# Nanobody mutations against a nucleotidyltransferase domain-containing protein

Target, a nucleotidyltransferase domain-containing protein from Pseudomonadota: MTREAPHSEILAVLATLCERLPTTRWYGFGSFFNGRASFSDIDILAVSRDERESLDVRKALSELSSAWPIHLIVMTKDEAVETDFVARQGCRLLTGD

Starting nanobody, 120 residues: QVQLQESGGGLVQAGGSLRLSCAASGSISNFYMMGWYRQAPGKQRELVAAILSDGSTVYANSVKGRFTISRDNAANTVYLQMNSLKPEDTAVYYCNVRLLLTGGVDEYYWGQGTQVTVSS

Folding the sequences together gives this model.
Amino acid sequence: MTREAPHSEILAVLATLCERLPTTRWYGFGSFFNGRASFSDIDILAVSRDERESLDVRKALSELSSAWPIHLIVMTKDEAVETDFVARQGCRLLTGD
Amino acid sequence: QVQLQESGGGLVQAGGSLRLSCAASGSISNFYMMGWYRQAPGKQRELVAAILSDGSTVYANSVKGRFTISRDNAANTVYLQMNSLKPEDTAVYYCNVRLLLTGGVDEYYWGQGTQVTVSS
């Protein structure tokens, strides 16, 4: 499976979400974003400013369906820092800031 | 779907130890993060310790070297060993499990909490 079509579709969705949620940072991780071989899942991390924004992010995405097997993780900036999740998972910034 | 039951809290003198347990009713095999948060009166809930899906563990700076998170081989119970307890550790401790959900947003599960009180 090539990455081109799902990658462009996901980025288009995220661009729309960034307009609604300008303080949320979006990262990709896992084999789809960091691997050279095939992938089965598309791992995305949303880092929100606080717990209220996390709820808004979760609501926005739960209303959107995708033809792709996306694993979506939402955490606050404090949680991302304390767990060092971005570095540990080799996350790549997709949008935000 | 998943229910979490904490136990092991109580009253203890400073310098003492407690062991918290969190038993899950249901599959948590697809977790990406699980562990313990705490909340003292009038304060925001904070992360204490967690196990990530790659097996690595993380700790809040205030508890490093004193607290140890672990899980059962069956993976349905998470433990928090708390040593050298201080009055500032007084809080309600909550178990949290975060599961990956294909085609959607992750699922969060919280326990009801267990009180830990450390007297000086």
């Amino acid at each position: 499976m090539t990455r081109e079509a799902p990658h462009s579709e996901i980025l288009a969705v995220l661009a729309t979400l960034c307009e609604r949620l300008p303080t949320t940072r979006w990262y990709g991780f896992g084999s789809f974003f960091n691997g050279r071989a095939s992938f089965s899942d598309i791992d995305i991390l949303a880092v929100s400013r606080d717990e209220r924004e996390s709820l808004d992010v979760r609501k926005a995405l739960s209303e959107l369906s995708s033809a792709w097997p996306i694993h979506l993780i939402v955490m606050t900036k404090d949680e991302a820092v304390e767990t060092d999740f971005v570095a540990r998972q080799g996350c790549r910034l997709l949008t935000g800031d | 779907q998943v229910q979490l039951q904490e136990s092991g809290g109580g009253l203890v003198q400073a310098g003492g130890s407690l062991r918290l347990s969190c038993a899950a009713s249901g599959s948590i095999s697809n977790f990406y993060m699980m562990g313990w948060y705490r909340q003292a009166p009038g304060k925001q809930r904070e992360l204490v310790a967690a196990i990530l899906s790659d097996g690595s563990t993380v700790y809040a700076n205030s508890v490093k070297g004193r607290f140890t998170i672990s899980r059962d081989n069956a993976a349905n119970t998470v433990y928090l060993q708390m040593n050298s307890l201080k009055p500032e550790d007084t809080a309600v401790y909550y178990c949290n499990v975060r599961l990956l959900l294909t085609g959607g947003v992750d699922e969060y599960y919280w326990g009801q909490g267990t009180q830990v009180t450390v007297s000086s």

The target site comprises strand residues Ile70 to Met75, the preceding loop, and helical residues including Glu51, Arg58, Glu79, Thr83, Phe85 and Arg88. Numbering is sequential along each chain and follows no antibody scheme.

All structures and binding outcomes here are computed, and none has been measured. Each variant is built from and compared with the parent, the best design so far.

## 1. L100K + D106T

Both mutations lie in CDR3. The starting nanobody cannot be placed reliably on the target, so Leu100 and Asp106 have no known contacts. Relative to the parent, the pair weakens the predicted association. The variant's placement is also uncertain, leaving no structural explanation.

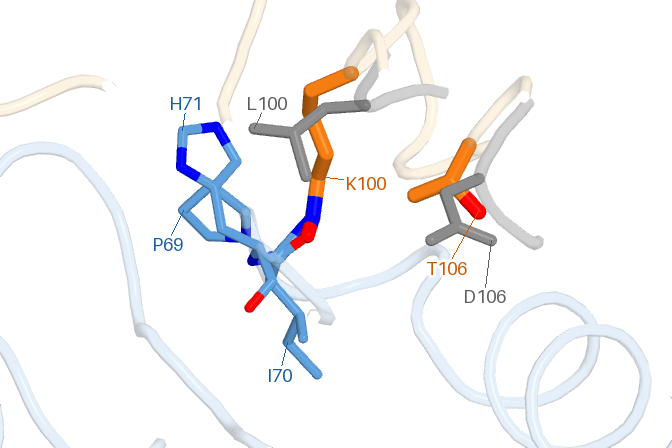
L100K + D106T near target Pro69, Ile70 and His71, with the old binder overlaid on the new pose (old side chains gray, new orange, target residues blue). In every panel, a dashed line is a polar contact in that particular model; the text follows the consensus of the predictions, so the two can differ.

## 2. S56P

Ser56 sits in CDR2, its contacts likewise unknown. With S56P, affinity is predicted to increase. The complex now has a credible pose, with Pro56 against target Arg88. Proline restricts the backbone and may hold the loop in a suitable shape. This variant becomes the parent.

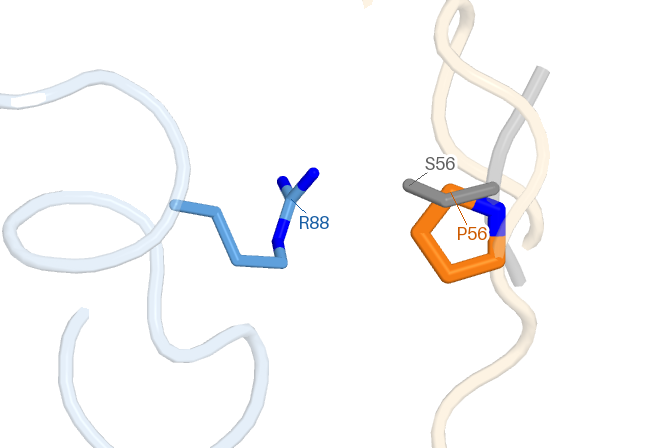
S56P beside target Arg88.

## 3. Y32M

Tyr32, in CDR1, rests against target Ile73. The Y32M variant is modelled as the weaker binder and has no dependable pose. Flexible methionine may be a poor substitute for a flat ring on this hydrophobic strand residue.

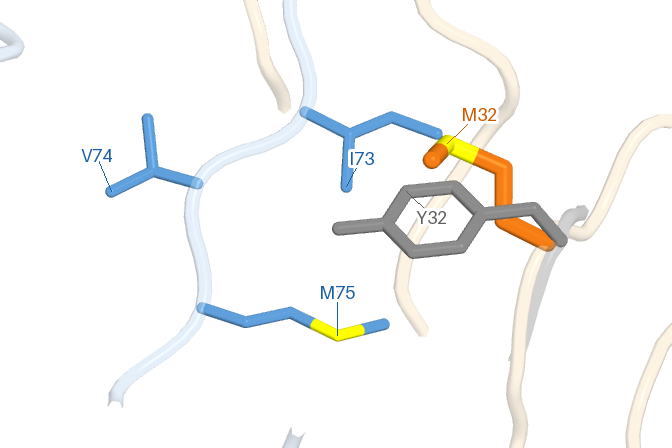
Y32M overlaid on the parent's pose, with target Ile73, Val74 and Met75.

## 4. Y108R

Tyr108, in CDR3, lies against target Arg58 and hydrogen-bonds to it and to the Val74 backbone. The Y108R variant's predicted grip is looser than before. Arg108 keeps the packing and the backbone bond but brings positive charge close to Arg58. Binder Arg45 and Asp54 also lose their salt bridges to target Glu51 and Arg88, respectively. Repulsion with no compensating salt bridge may be the cost.

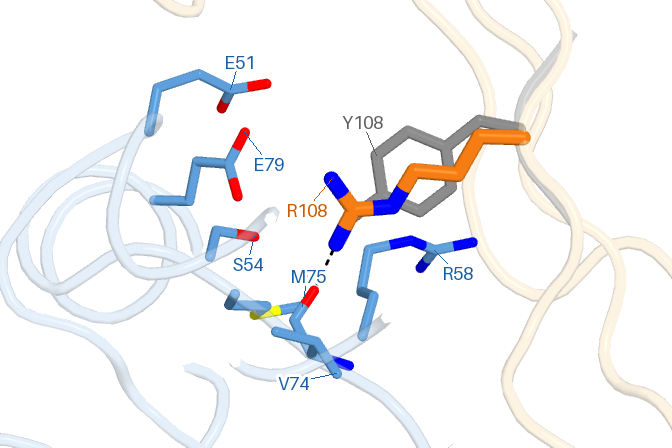
Y108R among target Glu51, Arg58, Val74 and Glu79.

## 5. P56S + Y108F

This variant reverts Pro56, which touches target Arg88, and removes the hydroxyl from Tyr108, the partner of target Arg58 and Val74. The pair may render the binder less potent, by prediction. No reliable pose remains. Serine already fared worse than proline at 56, so phenylalanine cannot be judged separately.

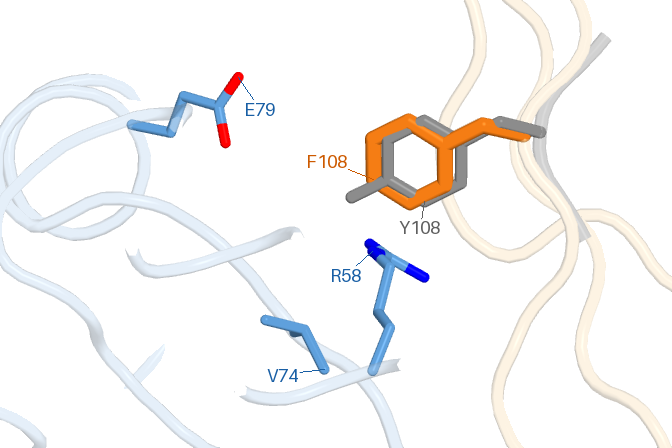
Y108F with target Arg58, Val74 and Glu79.

## 6. D106E

Asp106, in CDR3, forms a salt bridge with target Arg58 and pairs backbone to backbone with Leu72. D106E leaves the computed association about the same. Glu106 keeps the bridge and leans on Arg58 and Val74, but the backbone pairing goes. Binder Val105 shifts from target Arg58 and Leu72 to Ser62, among other rearrangements. The retained charge probably explains the tolerance, and the parent stays.

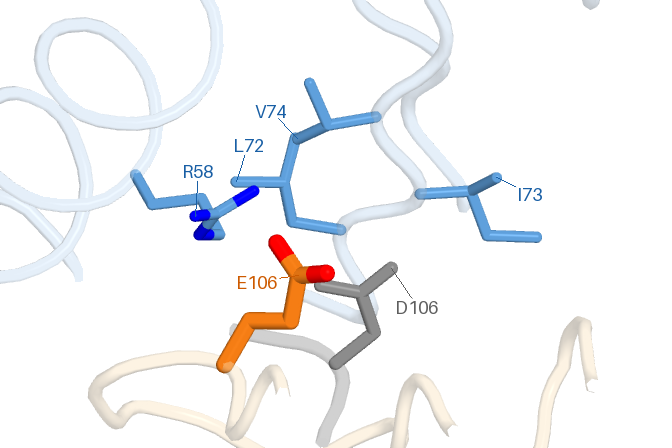
D106E beside target Arg58, Leu72, Ile73 and Val74.

## 7. R98Q + Y108H

In CDR3, Arg98 forms a salt bridge with target Glu79, while Tyr108 engages target Arg58 and Val74. With both replaced, affinity is expected to fall sharply. The variant cannot be positioned with confidence. Glutamine lacks the charge to pair with Glu79, but histidine may share the blame.

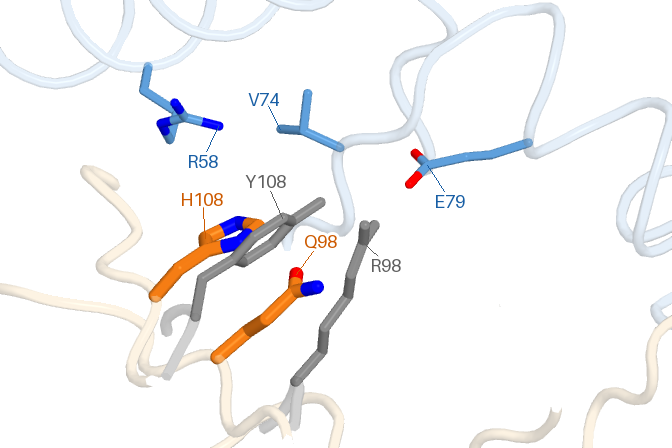
R98Q + Y108H with target Arg58, Val74 and Glu79.

## 8. Y32L

This mutation puts a branched aliphatic side chain where Tyr32 meets target Ile73. The Y32L variant is predicted to be the weaker binder. As with methionine, the pose becomes uncertain, suggesting that hydrophobicity alone is not enough here.

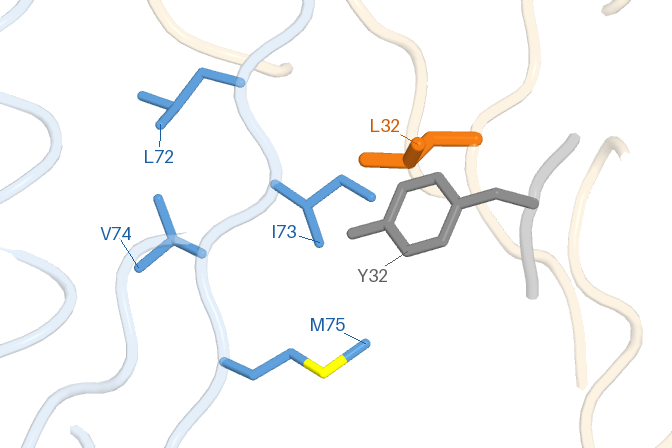
Y32L along the target strand from Leu72 to Met75.

## 9. R98T

Here Arg98, the partner of target Glu79, changes alone. The R98T variant's modelled grip is far looser than before, and no trustworthy pose emerges. Threonine is short and neutral, so the lost salt bridge is the likely cause, as it may also be with glutamine.

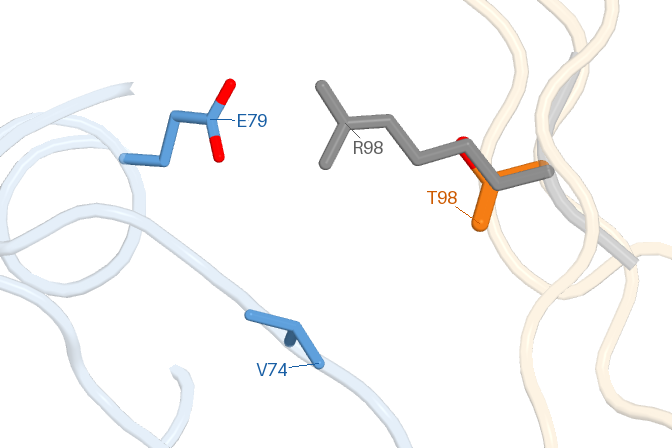
R98T overlaid on the parent's pose, with target Val74 and Glu79.

## 10. P56R

Arginine replaces the CDR2 proline that touches target Arg88. P56R is expected to render the binder less potent. The pose is again unresolved. Like serine, arginine lacks proline's backbone restraint, and it may also repel Arg88.

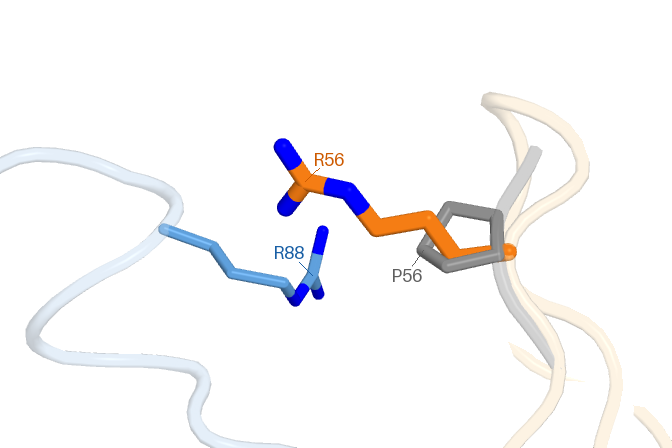
P56R overlaid on the parent's pose, beside target Arg88.

## 11. Y108K

Lysine replaces Tyr108, which hydrogen-bonds to target Arg58 and the Val74 backbone. Relative to the parent, Y108K greatly strengthens the predicted association. Lys108 is also near Arg58, but it forms a salt bridge with target Glu79, which Arg108 in variant 4 does not. That pairing may outweigh the repulsion.

The wider interface shifts too. Binder Tyr32 gains target Phe85, Leu47 replaces Leu52 against target Thr83, and the Thr57 backbone bonds to target Arg88. Binder Tyr37 and Arg45 lose their links to target Glu79 and Glu51. This variant becomes the parent.

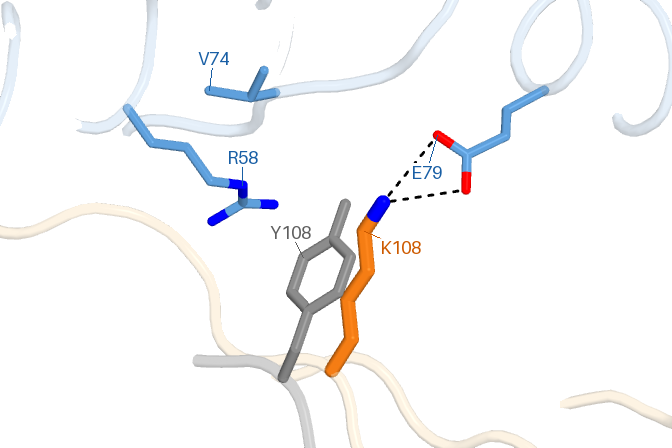
Y108K with target Arg58, Val74 and Glu79.

## 12. Y32G

Tyr32 now spans target Ile73 and Phe85. With Y32G, predicted affinity drops steeply. Glycine only grazes those residues, probably leaving the hydrophobic patch uncovered. Binder Arg98 gains a hydrogen bond to the target Val74 backbone and comes close to Arg58.

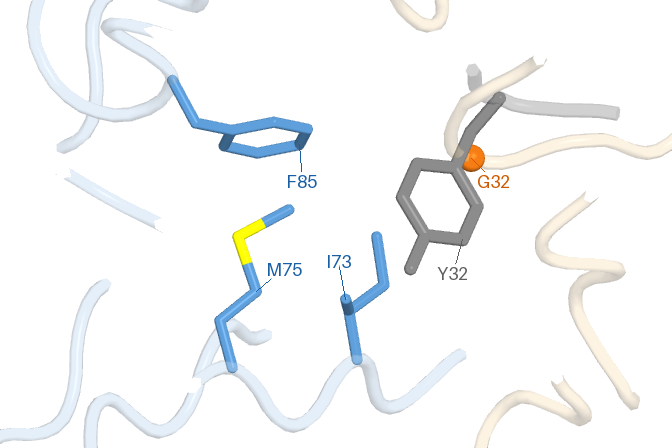
Y32G facing target Ile73, Met75 and Phe85.

## 13. Y32W + L101R

Tyr32 covers target Ile73 and Phe85, while Leu101, in CDR3, only brushes Ile70 and His71. The double variant is computed to be the stronger binder. Trp32 reaches target Met75 as well, whereas Arg101 stays peripheral. The larger ring is the likelier contributor, though neither mutation is tested alone.

Binder Tyr37 regains its hydrogen bond to target Glu79, and Lys108 now pairs with Glu51. Binder Met33 and Leu47 leave target Thr83, and Thr57 releases Arg88. Both mutations carry forward.

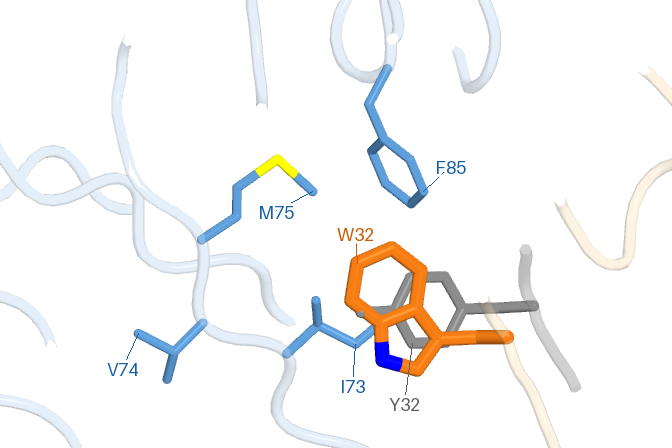
Y32W against target Ile73, Val74, Met75 and Phe85.

## 14. K108Y

Lys108 bridges to target Glu51 and lies against Arg58. The K108Y variant's predicted grip is about as tight as before. Tyr108 keeps the Arg58 packing, shedding both the salt bridge and the repulsion, which may offset each other. Binder Leu100 leaves target His71 and Ile73, and Asp106 loses its bond to the Val74 backbone. Lysine stays, although its earlier advantage evidently depends on the surrounding design.

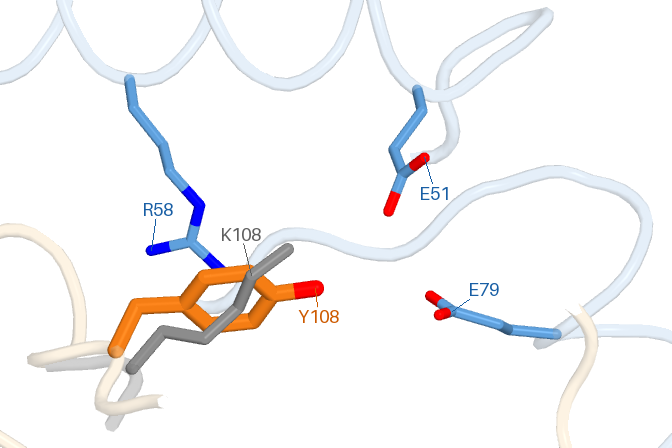
K108Y with target Glu51, Arg58 and Glu79.

## 15. W32L + V58Y

Trp32 covers target Ile73, Met75 and Phe85, and binder Val58, in CDR2, touches target Thr83. The pair is predicted to render the binder far less potent. Leu32 loses Met75, while Tyr58 keeps Thr83 and adds packing and a hydrogen bond to target Arg88. Leucine's earlier result makes it the main suspect, but a cost from Tyr58 cannot be excluded.

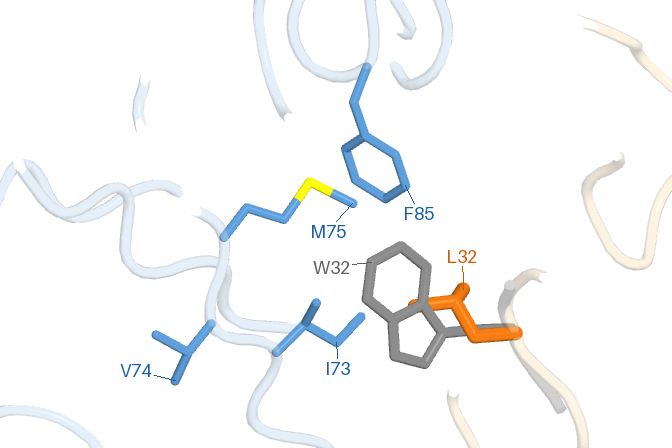
W32L facing target Ile73, Val74, Met75 and Phe85.

## 16. Y59D + K108R

Tyr59, in CDR2, has no persistent target contact, and Lys108 pairs with target Glu51 beside Arg58. Relative to the parent, these mutations strengthen the modelled association. Arg108 keeps lysine's contacts, including the Glu51 bridge absent in variant 4. Asp59 just grazes target Glu82, which binder Leu47 no longer touches. The contacts do not explain the gain, and neither mutation can be credited alone. Both are kept.

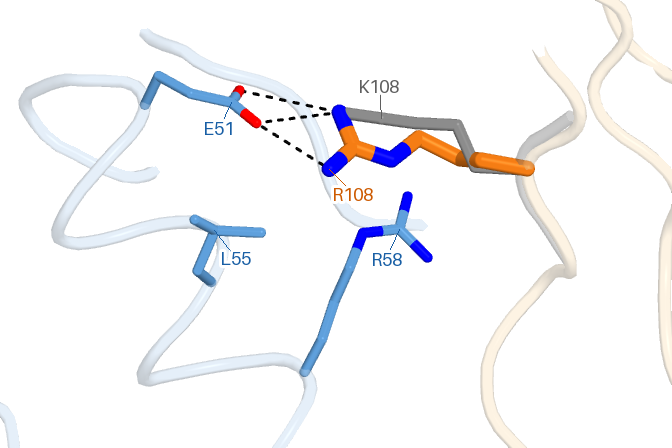
K108R with target Glu51, Leu55 and Arg58.

## The resulting design

Variant 16 is the best overall, with a confidently modelled interface and far better predicted binding than the start. It carries Y32W + S56P + Y59D + L101R + Y108R.

Final sequence: QVQLQESGGGLVQAGGSLRLSCAASGSISNFWMMGWYRQAPGKQRELVAAILSDGPTVDANSVKGRFTISRDNAANTVYLQMNSLKPEDTAVYYCNVRLLRTGGVDERYWGQGTQVTVSS

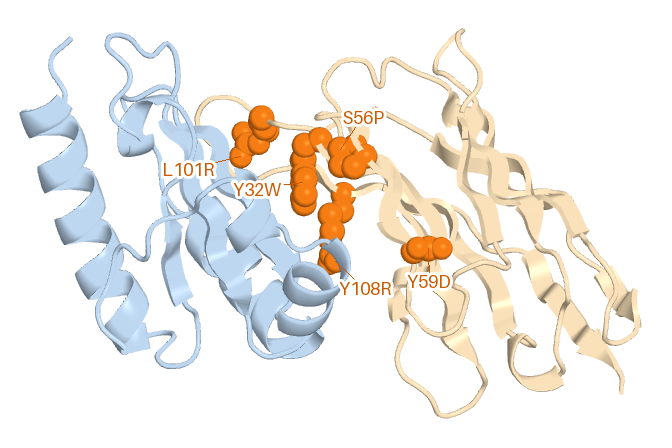
The final complex, with the target pale blue, the binder pale orange and side chains that differ from the start as orange spheres.

## What the target wants

The predictions favor a CDR3 that runs along the target strand. Binder Gly103, Gly104 and Asp106 bond backbone to backbone with target Ile70 and Leu72. Around them, binder Leu100 covers target His71 and Ile73, Thr102 hydrogen-bonds to His71, and Val105 meets Leu61.

The target's Ile73, Met75 and Phe85 patch favors a large aromatic at binder position 32. Target Glu79 favors arginine at 98 and also hydrogen-bonds with framework Tyr37. Target Arg58 pairs with either acid at 106. In CDR2, proline is the best residue tried at 56, while Asp54 engages target Arg88 and Gln89, and Val58 touches Thr83.

Position 108 depends on context. A positive side chain fares well when it reaches target Glu51 or Glu79, and tyrosine matches lysine in one background.

The predictions argue against glycine or aliphatic residues at 32, a neutral replacement for Arg98, serine or arginine at 56, and an unpaired positive charge at 108 beside target Arg58.